# Shaping a helical minibinder against ribosomal protein bL17

A leucine sits among the basic residues of the N-terminal loop of bL17, a protein of the bacterial large ribosomal subunit. This leucine and a nearby helical surface, nonpolar in the middle and edged with lysines and arginines, formed the site for a 75-residue minibinder with three helices.

The target, bL17 from the Terrabacteria group: MRKLGRPSGHRKMMLKNLTTDLLKYGRIETTEARAREVRRVTEKIITLAKKDDLASRRLVLKQVLDETTVKNLFENIAPKYKDRNGGYVRIIKSAPRRGDATPTAIVELV

The starting binder: HIPSPAVLRGFDAMDEKLDELIEKHGLRNGDDFIRIAKEAEAYAKKWGKENGLSKDELQEVLDAMYDAAFDRSAQ

Predicted complex (target, then binder):
């Protein structure tokens, strides 16, 4: 758990970048391990964005790195899911092939 | 950038307050989390006034608090 004031690590910033890209483009490709983390983070962000609340916007602004993407999230993406609780992100694993040591996956908004 | 000594004390105070609020309210859903963030923000403003934080110093504490609150909720 991160304490206040500690610098964000490379992994934390990578997750913010991947999450921003997922929301911006609707779809990304990454490793399977990262895909699970990005899904978890993105689903929390979408849940926050469904609230019409200043605090939820301030929370989202610290995770989504592109202000245009934040605007689109609140105005277009989150309303799409108003009648759904969770399940906003799916992971499509790459089909297994010989010789690849690092599993990859596609992560996309449902 | 190196935070001022007052901001560093503010970071510690907010870490304690976030943990207190999480214990009090739980972190089971988004409503719990928004309540925690709102209460932590109010506490940070009061703490900043009592401890003489400048406007920029208070914003630095608030920014760190929102990021840390999200990190706790995402565990």
């Amino acid at each position: 758990m991160r304490k206040l004031g500690r610098p964000s690590g490379h992994r934390k910033m990578m997750l913010k970048n991947l999450t921003t890209d997922l929301l911006k483009y609707g779809r990304i490709e990454t490793t399977e391990a990262r895909a699970r983390e990005v899904r978890r983070v993105t689903e929390k962000i979408i849940t926050l964005a469904k609230k019409d609340d200043l605090a939820s916007r301030r929370l989202v602004l610290k995770q989504v790195l592109d202000e245009t993407t934040v605007k689109n999230l609140f105005e277009n993406i989150a309303p799409k899911y108003k009648d759904r609780n969770g399940g906003y992100v799916r992971i499509i694993k790459s089909a297994p092939r010989r010789g690849d040591a690092t599993p990859t996956a596609i992560v996309e908004l449902v | 950038h190196i935070p001022s000594p007052a901001v560093l004390r503010g970071f510690d105070a907010m870490d304690e307050k976030l943990d207190e609020l999480i214990e009090k309210h739980g972190l089971r859903n988004g409503d719990d989390f928004i309540r925690i963030a709102k209460e932590a923000e109010a506490y940070a403003k009061k703490w900043g006034k009592e401890n003489g934080l400048s406007k920029d110093e208070l914003q630095e504490v608030l920014d760190a608090m929102y990021d840390a609150a999200f990190d706790r909720s995402a565990q």

All structures and binding outcomes described here were computed, and none was measured. Each mutant was made from, and compared with, the template, meaning the best design up to that point.

## Mutant 1: Arg72Gly

Arg72, in binder helix 3, made a hydrogen bond to the backbone of target Arg2. Given Arg72Gly, the binder was predicted to bind worse, and the swap was dropped. The mutant could not be placed reliably on the target. Losing the hydrogen bond may have mattered, but glycine may also have loosened the end of the helix.

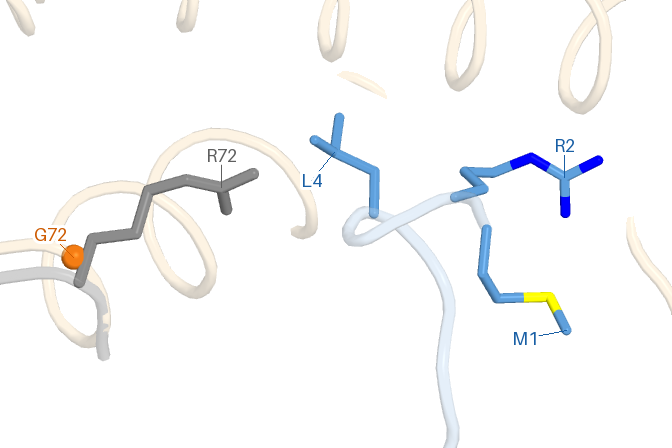
Arg72Gly, with the old side chain in gray, the new residue in orange and target Met1, Arg2 and Leu4 in blue. The close-ups each come from a single predicted structure, whose polar contacts are dashed; some don't hold up in repeat predictions, and the text doesn't count them.

## Mutant 2: Asp15Ile

Asp15, in binder helix 1, lay against target Lys3 and Leu4 and hydrogen-bonded to the backbone of that leucine. With Asp15Ile in place, the modelled binder underperformed the template, which was kept. No dependable structure emerged, but an isoleucine side chain cannot form hydrogen bonds, so the swap probably removed an anchor on the target's loop.

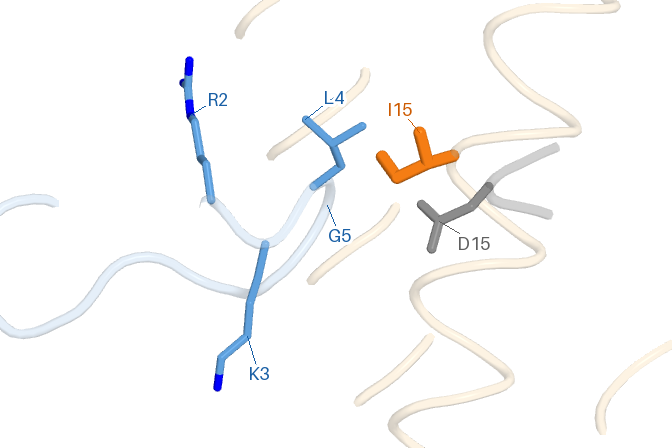
Asp15Ile beside target Arg2, Lys3, Leu4 and Gly5.

## Mutant 3: Asp67Gln

From binder helix 3, Asp67 formed salt bridges with target Lys12 and Lys16 and a hydrogen bond to target Gln63. With Asp67Gln, the binder was computed to hold the target less firmly, so aspartate stayed. The new contacts were uncertain. Glutamine can hydrogen-bond but has no charge, which suggested that the lysines needed an acidic partner.

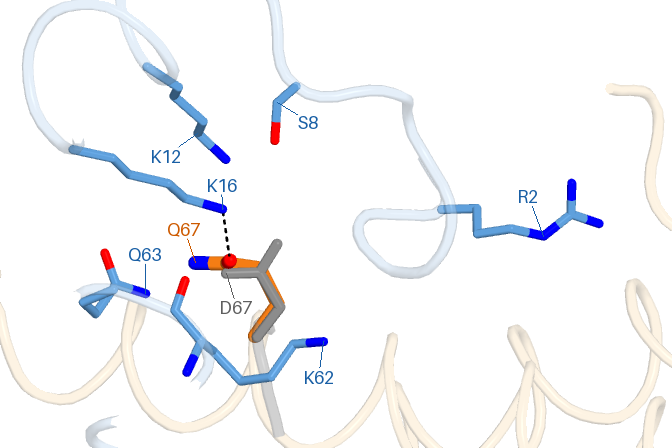
Asp67Gln among target residues including Lys12, Lys16, Lys62 and Gln63.

## Mutant 4: Ala74Met

Ala74, near the end of binder helix 3, met the target only through a backbone hydrogen bond to its Arg40. The prediction made Ala74Met a winner for binding by a wide margin, and this mutant became the template.

Methionine kept that bond and settled against target Arg40, Val41 and Lys44, while binder Ser73 lost its backbone hydrogen bond to Lys44. Arginine and lysine have nonpolar stems beneath their charged tips, and covering these along with the valine probably supplied the gain.

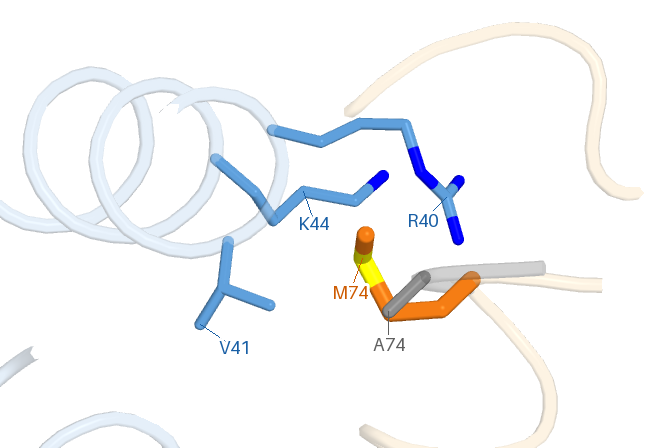
Ala74Met beside target Arg40, Val41 and Lys44.

## Mutant 5: Asp63Arg and Arg72Gly

In binder helix 3, Asp63 formed a salt bridge with target Lys62, and Arg72 bonded to the backbone of target Arg2. Together, Asp63Arg and Arg72Gly were predicted to strongly disfavor complex formation, and neither was kept.

The mutant had no trustworthy bound structure. Arg72Gly had already been unfavorable alone, and a positive charge facing Lys62 plausibly added repulsion, although the share of each swap was unknown.

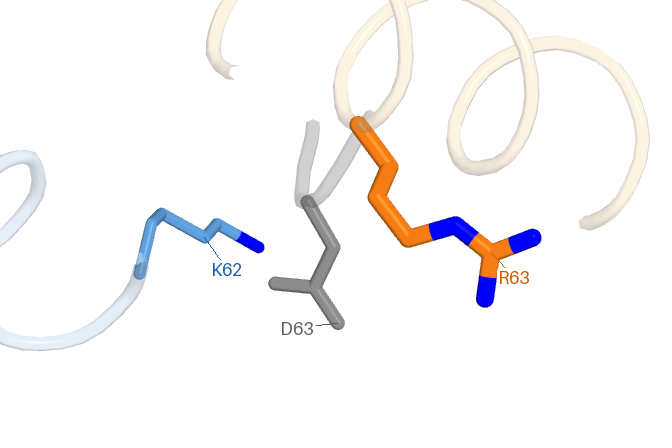
Asp63Arg beside target Lys62.

## Mutant 6: Lys38His and Asp71Ile

Lys38, in binder helix 2, paired with target Asp53 and touched Ala55, while Asp71, in helix 3, formed salt bridges with target Arg2 and Lys12. The variant carrying Lys38His and Asp71Ile was predicted to be a far weaker binder than the template and was set aside.

Its position on the target was unresolved. Histidine is mostly uncharged at neutral pH and isoleucine is nonpolar, so lost charge pairing was a likely cause, but neither swap could be singled out.

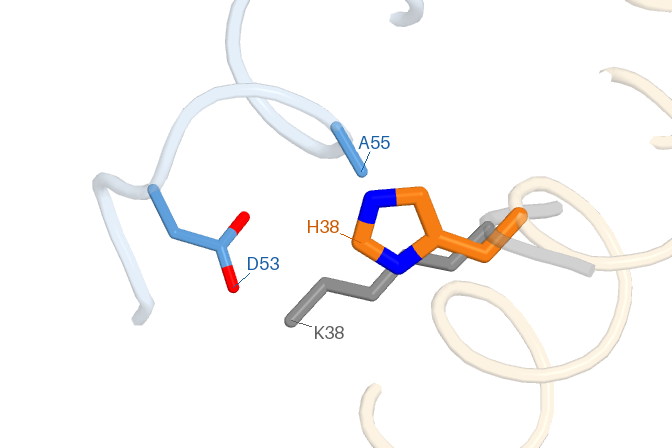
Lys38His beside target Asp53 and Ala55.

## Mutant 7: Asp15Leu

Binder Asp15 still rested on target Lys3 and Leu4 and bonded to the Leu4 backbone. Given Asp15Leu, the binder was expected to bind worse, so the template stood.

Leucine made no lasting contact with the target, and binder Phe11 and Met14 also came away from the target's loop. Both nonpolar replacements had now fared poorly, pointing to the aspartate's hydrogen bond as the useful feature.

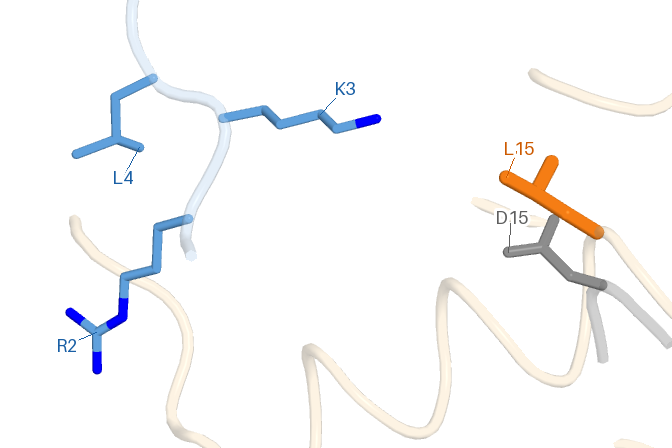
Asp15Leu beside target Arg2, Lys3 and Leu4.

## Mutant 8: Phe70Thr

Phe70, in binder helix 3, nestled among target Val41, Lys44, Ile45, Leu48 and Gln63. With Phe70Thr, the modelled binder held the target far less firmly, and the swap was rejected. No reliable complex was obtained. Small, polar threonine probably could not cover the largely nonpolar patch that the aromatic ring had occupied.

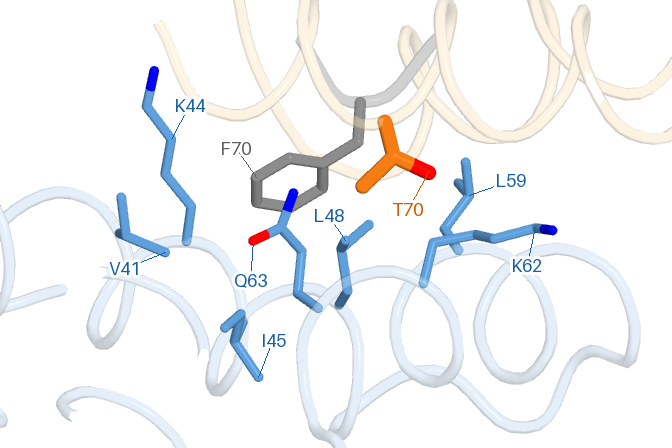
Phe70Thr among target residues including Val41, Lys44, Ile45, Leu48 and Gln63.

## Mutant 9: Met74Val

Binder Met74 lay across target Arg40, Val41 and Lys44. Met74Val came out a predicted loser for binding, so methionine remained.

Valine preserved the backbone hydrogen bond to Arg40, and binder Ser73 regained its bond to Lys44, but the shorter side chain leaned only on Lys44. Nonpolar character alone was apparently insufficient, and the position seemed to reward the reach of methionine.

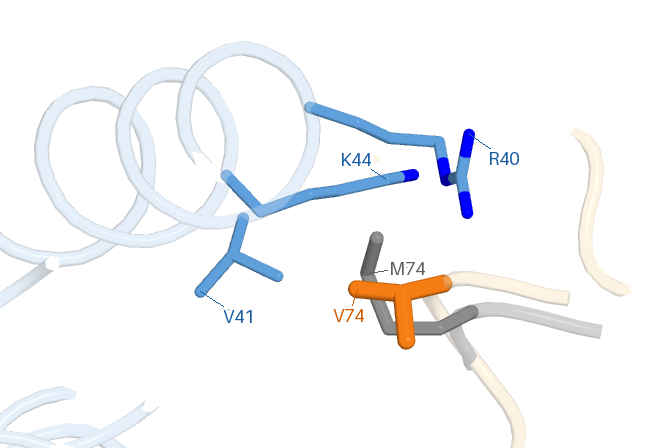
Met74Val beside target Arg40, Val41 and Lys44.

## Mutant 10: Ala64Tyr and Met65Leu

In binder helix 3, Ala64 sat against target Leu4, which Met65 only grazed. Ala64Tyr with Met65Leu was computed to leave complex formation essentially unaffected, and the template did not change.

Tyrosine touched and hydrogen-bonded to target Arg6, while the new leucine found no steady partner. Target Leu4 lost its contacts with binder positions 11, 14 and 64, so gains and losses may have cancelled.

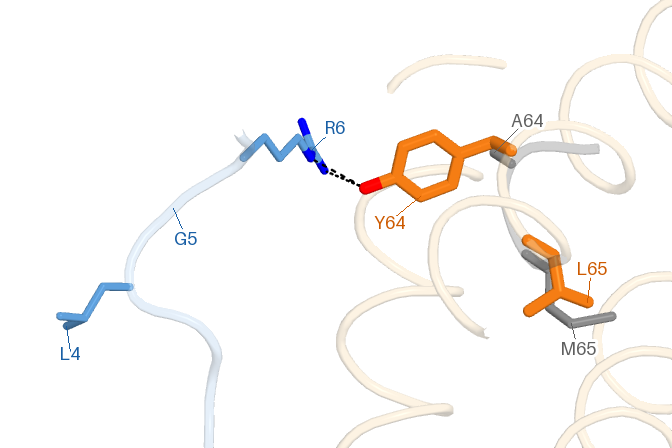
Ala64Tyr and Met65Leu with target Leu4, Gly5 and Arg6.

## Mutant 11: Gly30Val

Gly30, early in binder helix 2, had no persistent contact with the target. The Gly30Val variant was predicted to be a far stronger binder than the template and took its place.

Valine reached target Thr47, Leu48 and Lys51, extending the nonpolar contact around Leu48. The gain could have come from this added surface, from replacing a flexible glycine in a helix, or from both.

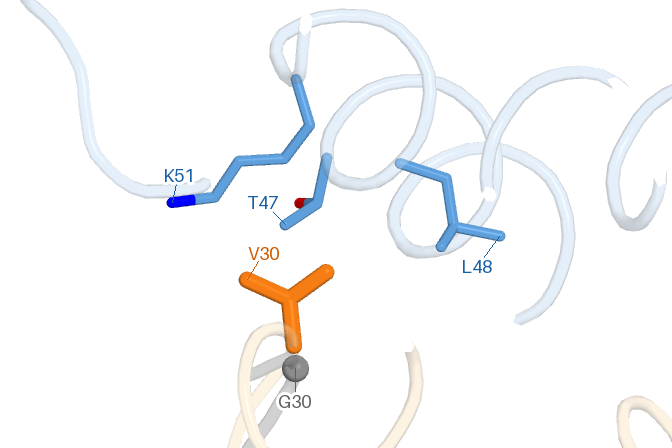
Gly30Val beside target Thr47, Leu48 and Lys51.

## Mutant 12: Phe33Leu and Glu41Asp

In binder helix 2, Phe33 contacted target Leu48 and Leu59, and Glu41 formed a salt bridge with target Arg58. Given Phe33Leu and Glu41Asp, the binder was predicted to bind better, and both swaps entered the template.

Each smaller side chain kept the partners of its predecessor, so the contacts did not explain the improvement. Neither swap was tested alone, and the credit belonged to the pair.

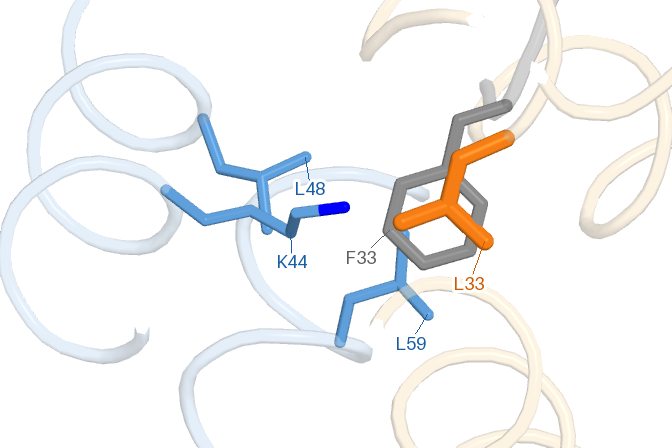
Phe33Leu beside target Lys44, Leu48 and Leu59.

## Mutant 13: Asp63Glu and Arg72Asp

Binder Asp63 paired with target Lys62, and binder Arg72 hydrogen-bonded to the backbone of target Arg2. With Asp63Glu and Arg72Asp in place, the modelled binder roughly matched the template, which was retained.

Glutamate maintained the salt bridge, whereas Asp72 had no stable target contact. The bond to Arg2 therefore looked dispensable, unless glutamate compensated for it. This made helix flexibility a more attractive explanation for the earlier Arg72Gly result.

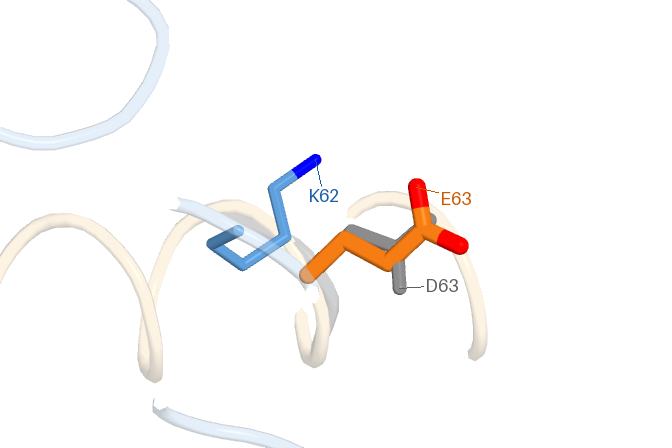
Asp63Glu beside target Lys62.

## Mutant 14: Val30Ala

Binder Val30 rested against target Thr47, Leu48 and Lys51. With Val30Ala, the binder was computed to hold the target about as firmly, and valine stayed.

Alanine only brushed those residues, and binder Ser73 lost its backbone hydrogen bond to target Lys44. Since so little contact sufficed, much of valine's advantage over glycine may have come from steadying the binder's backbone.

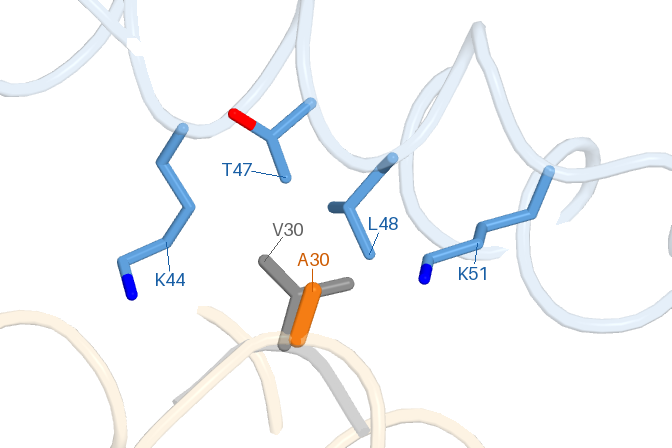
Val30Ala with target Lys44, Thr47, Leu48 and Lys51.

## Mutant 15: Gly48Ala and Ala64Tyr

Gly48, in binder helix 2, had no regular partner on the target, while binder Ala64 touched target Leu4. The prediction rated Gly48Ala with Ala64Tyr as neutral for binding, and neither was adopted.

Neither new side chain engaged the target consistently, and binder Phe11 and Met14 again left the target's loop. Those contacts may have contributed little, or a helix stiffened by alanine may have offset their loss.

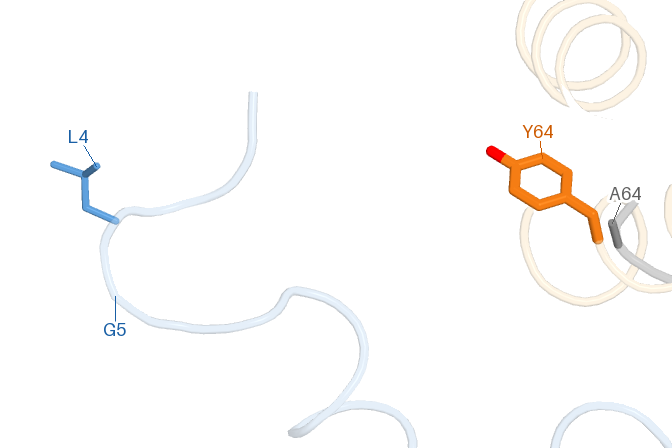
Ala64Tyr with target Leu4 and Gly5.

## Mutant 16: Val61Met

Val61, in binder helix 3, made only glancing contact with target Leu4. Val61Met was predicted to leave complex formation much as it was, so the template stood. Methionine likewise only skimmed Leu4, suggesting that extra length offered little at this edge of the interface.

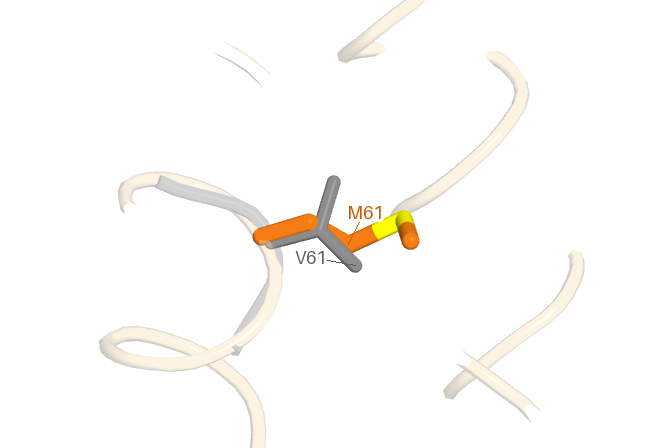
Val61Met, with no target residue near enough to be drawn.

## Mutant 17: Lys38Tyr

Binder Lys38 formed a salt bridge with target Asp53 and touched Ala55. In predicted binding, the Lys38Tyr variant was about the same as the template, and it was not carried forward.

Tyrosine lay against both residues, perhaps making up in surface contact what it lost in charge pairing. This salt bridge thus seemed replaceable, which hinted, without proving it, that Asp71Ile had been the costlier swap in mutant 6.

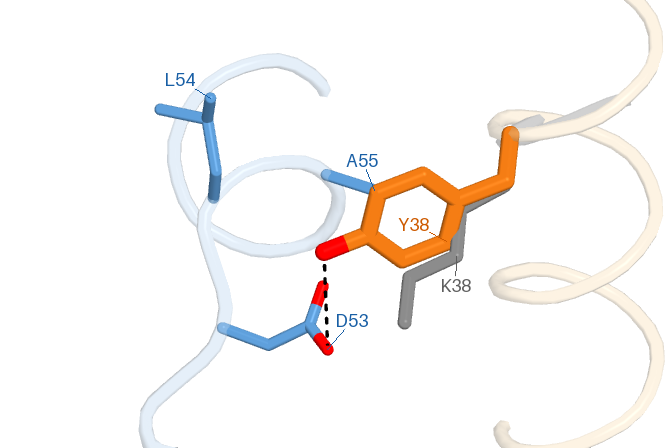
Lys38Tyr beside target Asp53, Leu54 and Ala55.

## The best design

Mutant 12 was the best design overall. It carried Gly30Val, Phe33Leu, Glu41Asp and Ala74Met, and was predicted to bind far better than the starting binder, with a confidently modelled interface.

Its sequence: HIPSPAVLRGFDAMDEKLDELIEKHGLRNVDDLIRIAKEADAYAKKWGKENGLSKDELQEVLDAMYDAAFDRSMQ

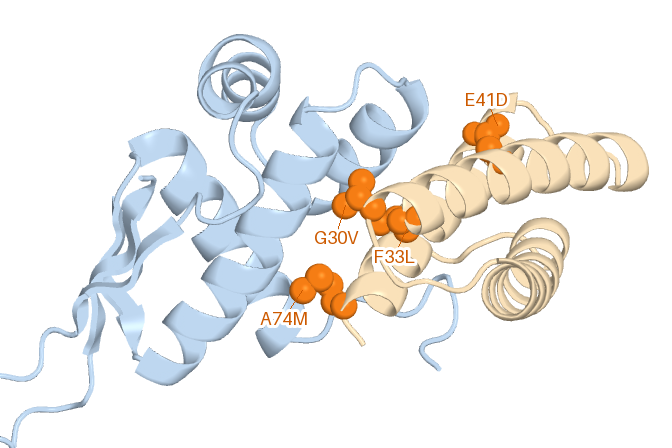
The whole final complex, with the target in pale blue, the binder in pale orange and the side chains that differ from the start as orange spheres.

## What bL17 wants from a binder

The predictions favored nonpolar cover for the target's helical surface. Binder position 70 did best with a large hydrophobic residue, phenylalanine, over target Val41, Ile45 and Leu48, and position 74 with a long methionine reaching target Arg40, Val41 and Lys44. Valine or alanine served at binder position 30. Binder Leu33, against target Leu48 and Leu59, was favored jointly with Asp41, opposite target Arg58.

Around this core, the predictions favored acidic binder residues: Asp15 for the backbone of target Leu4, and Asp67 for target Lys12 and Lys16. Paired swaps gave less direct support for aspartate or glutamate at position 63, facing target Lys62, and for Asp71, facing target Lys12. Binder positions 38, 61, 64 and 72 each tolerated some change.

The choices to avoid, by these predictions, were glycine at binder positions 30 and 72, short side chains at 70 and 74, nonpolar residues at 15, loss of charge at 67 and probably 71, and probably a positive charge at 63.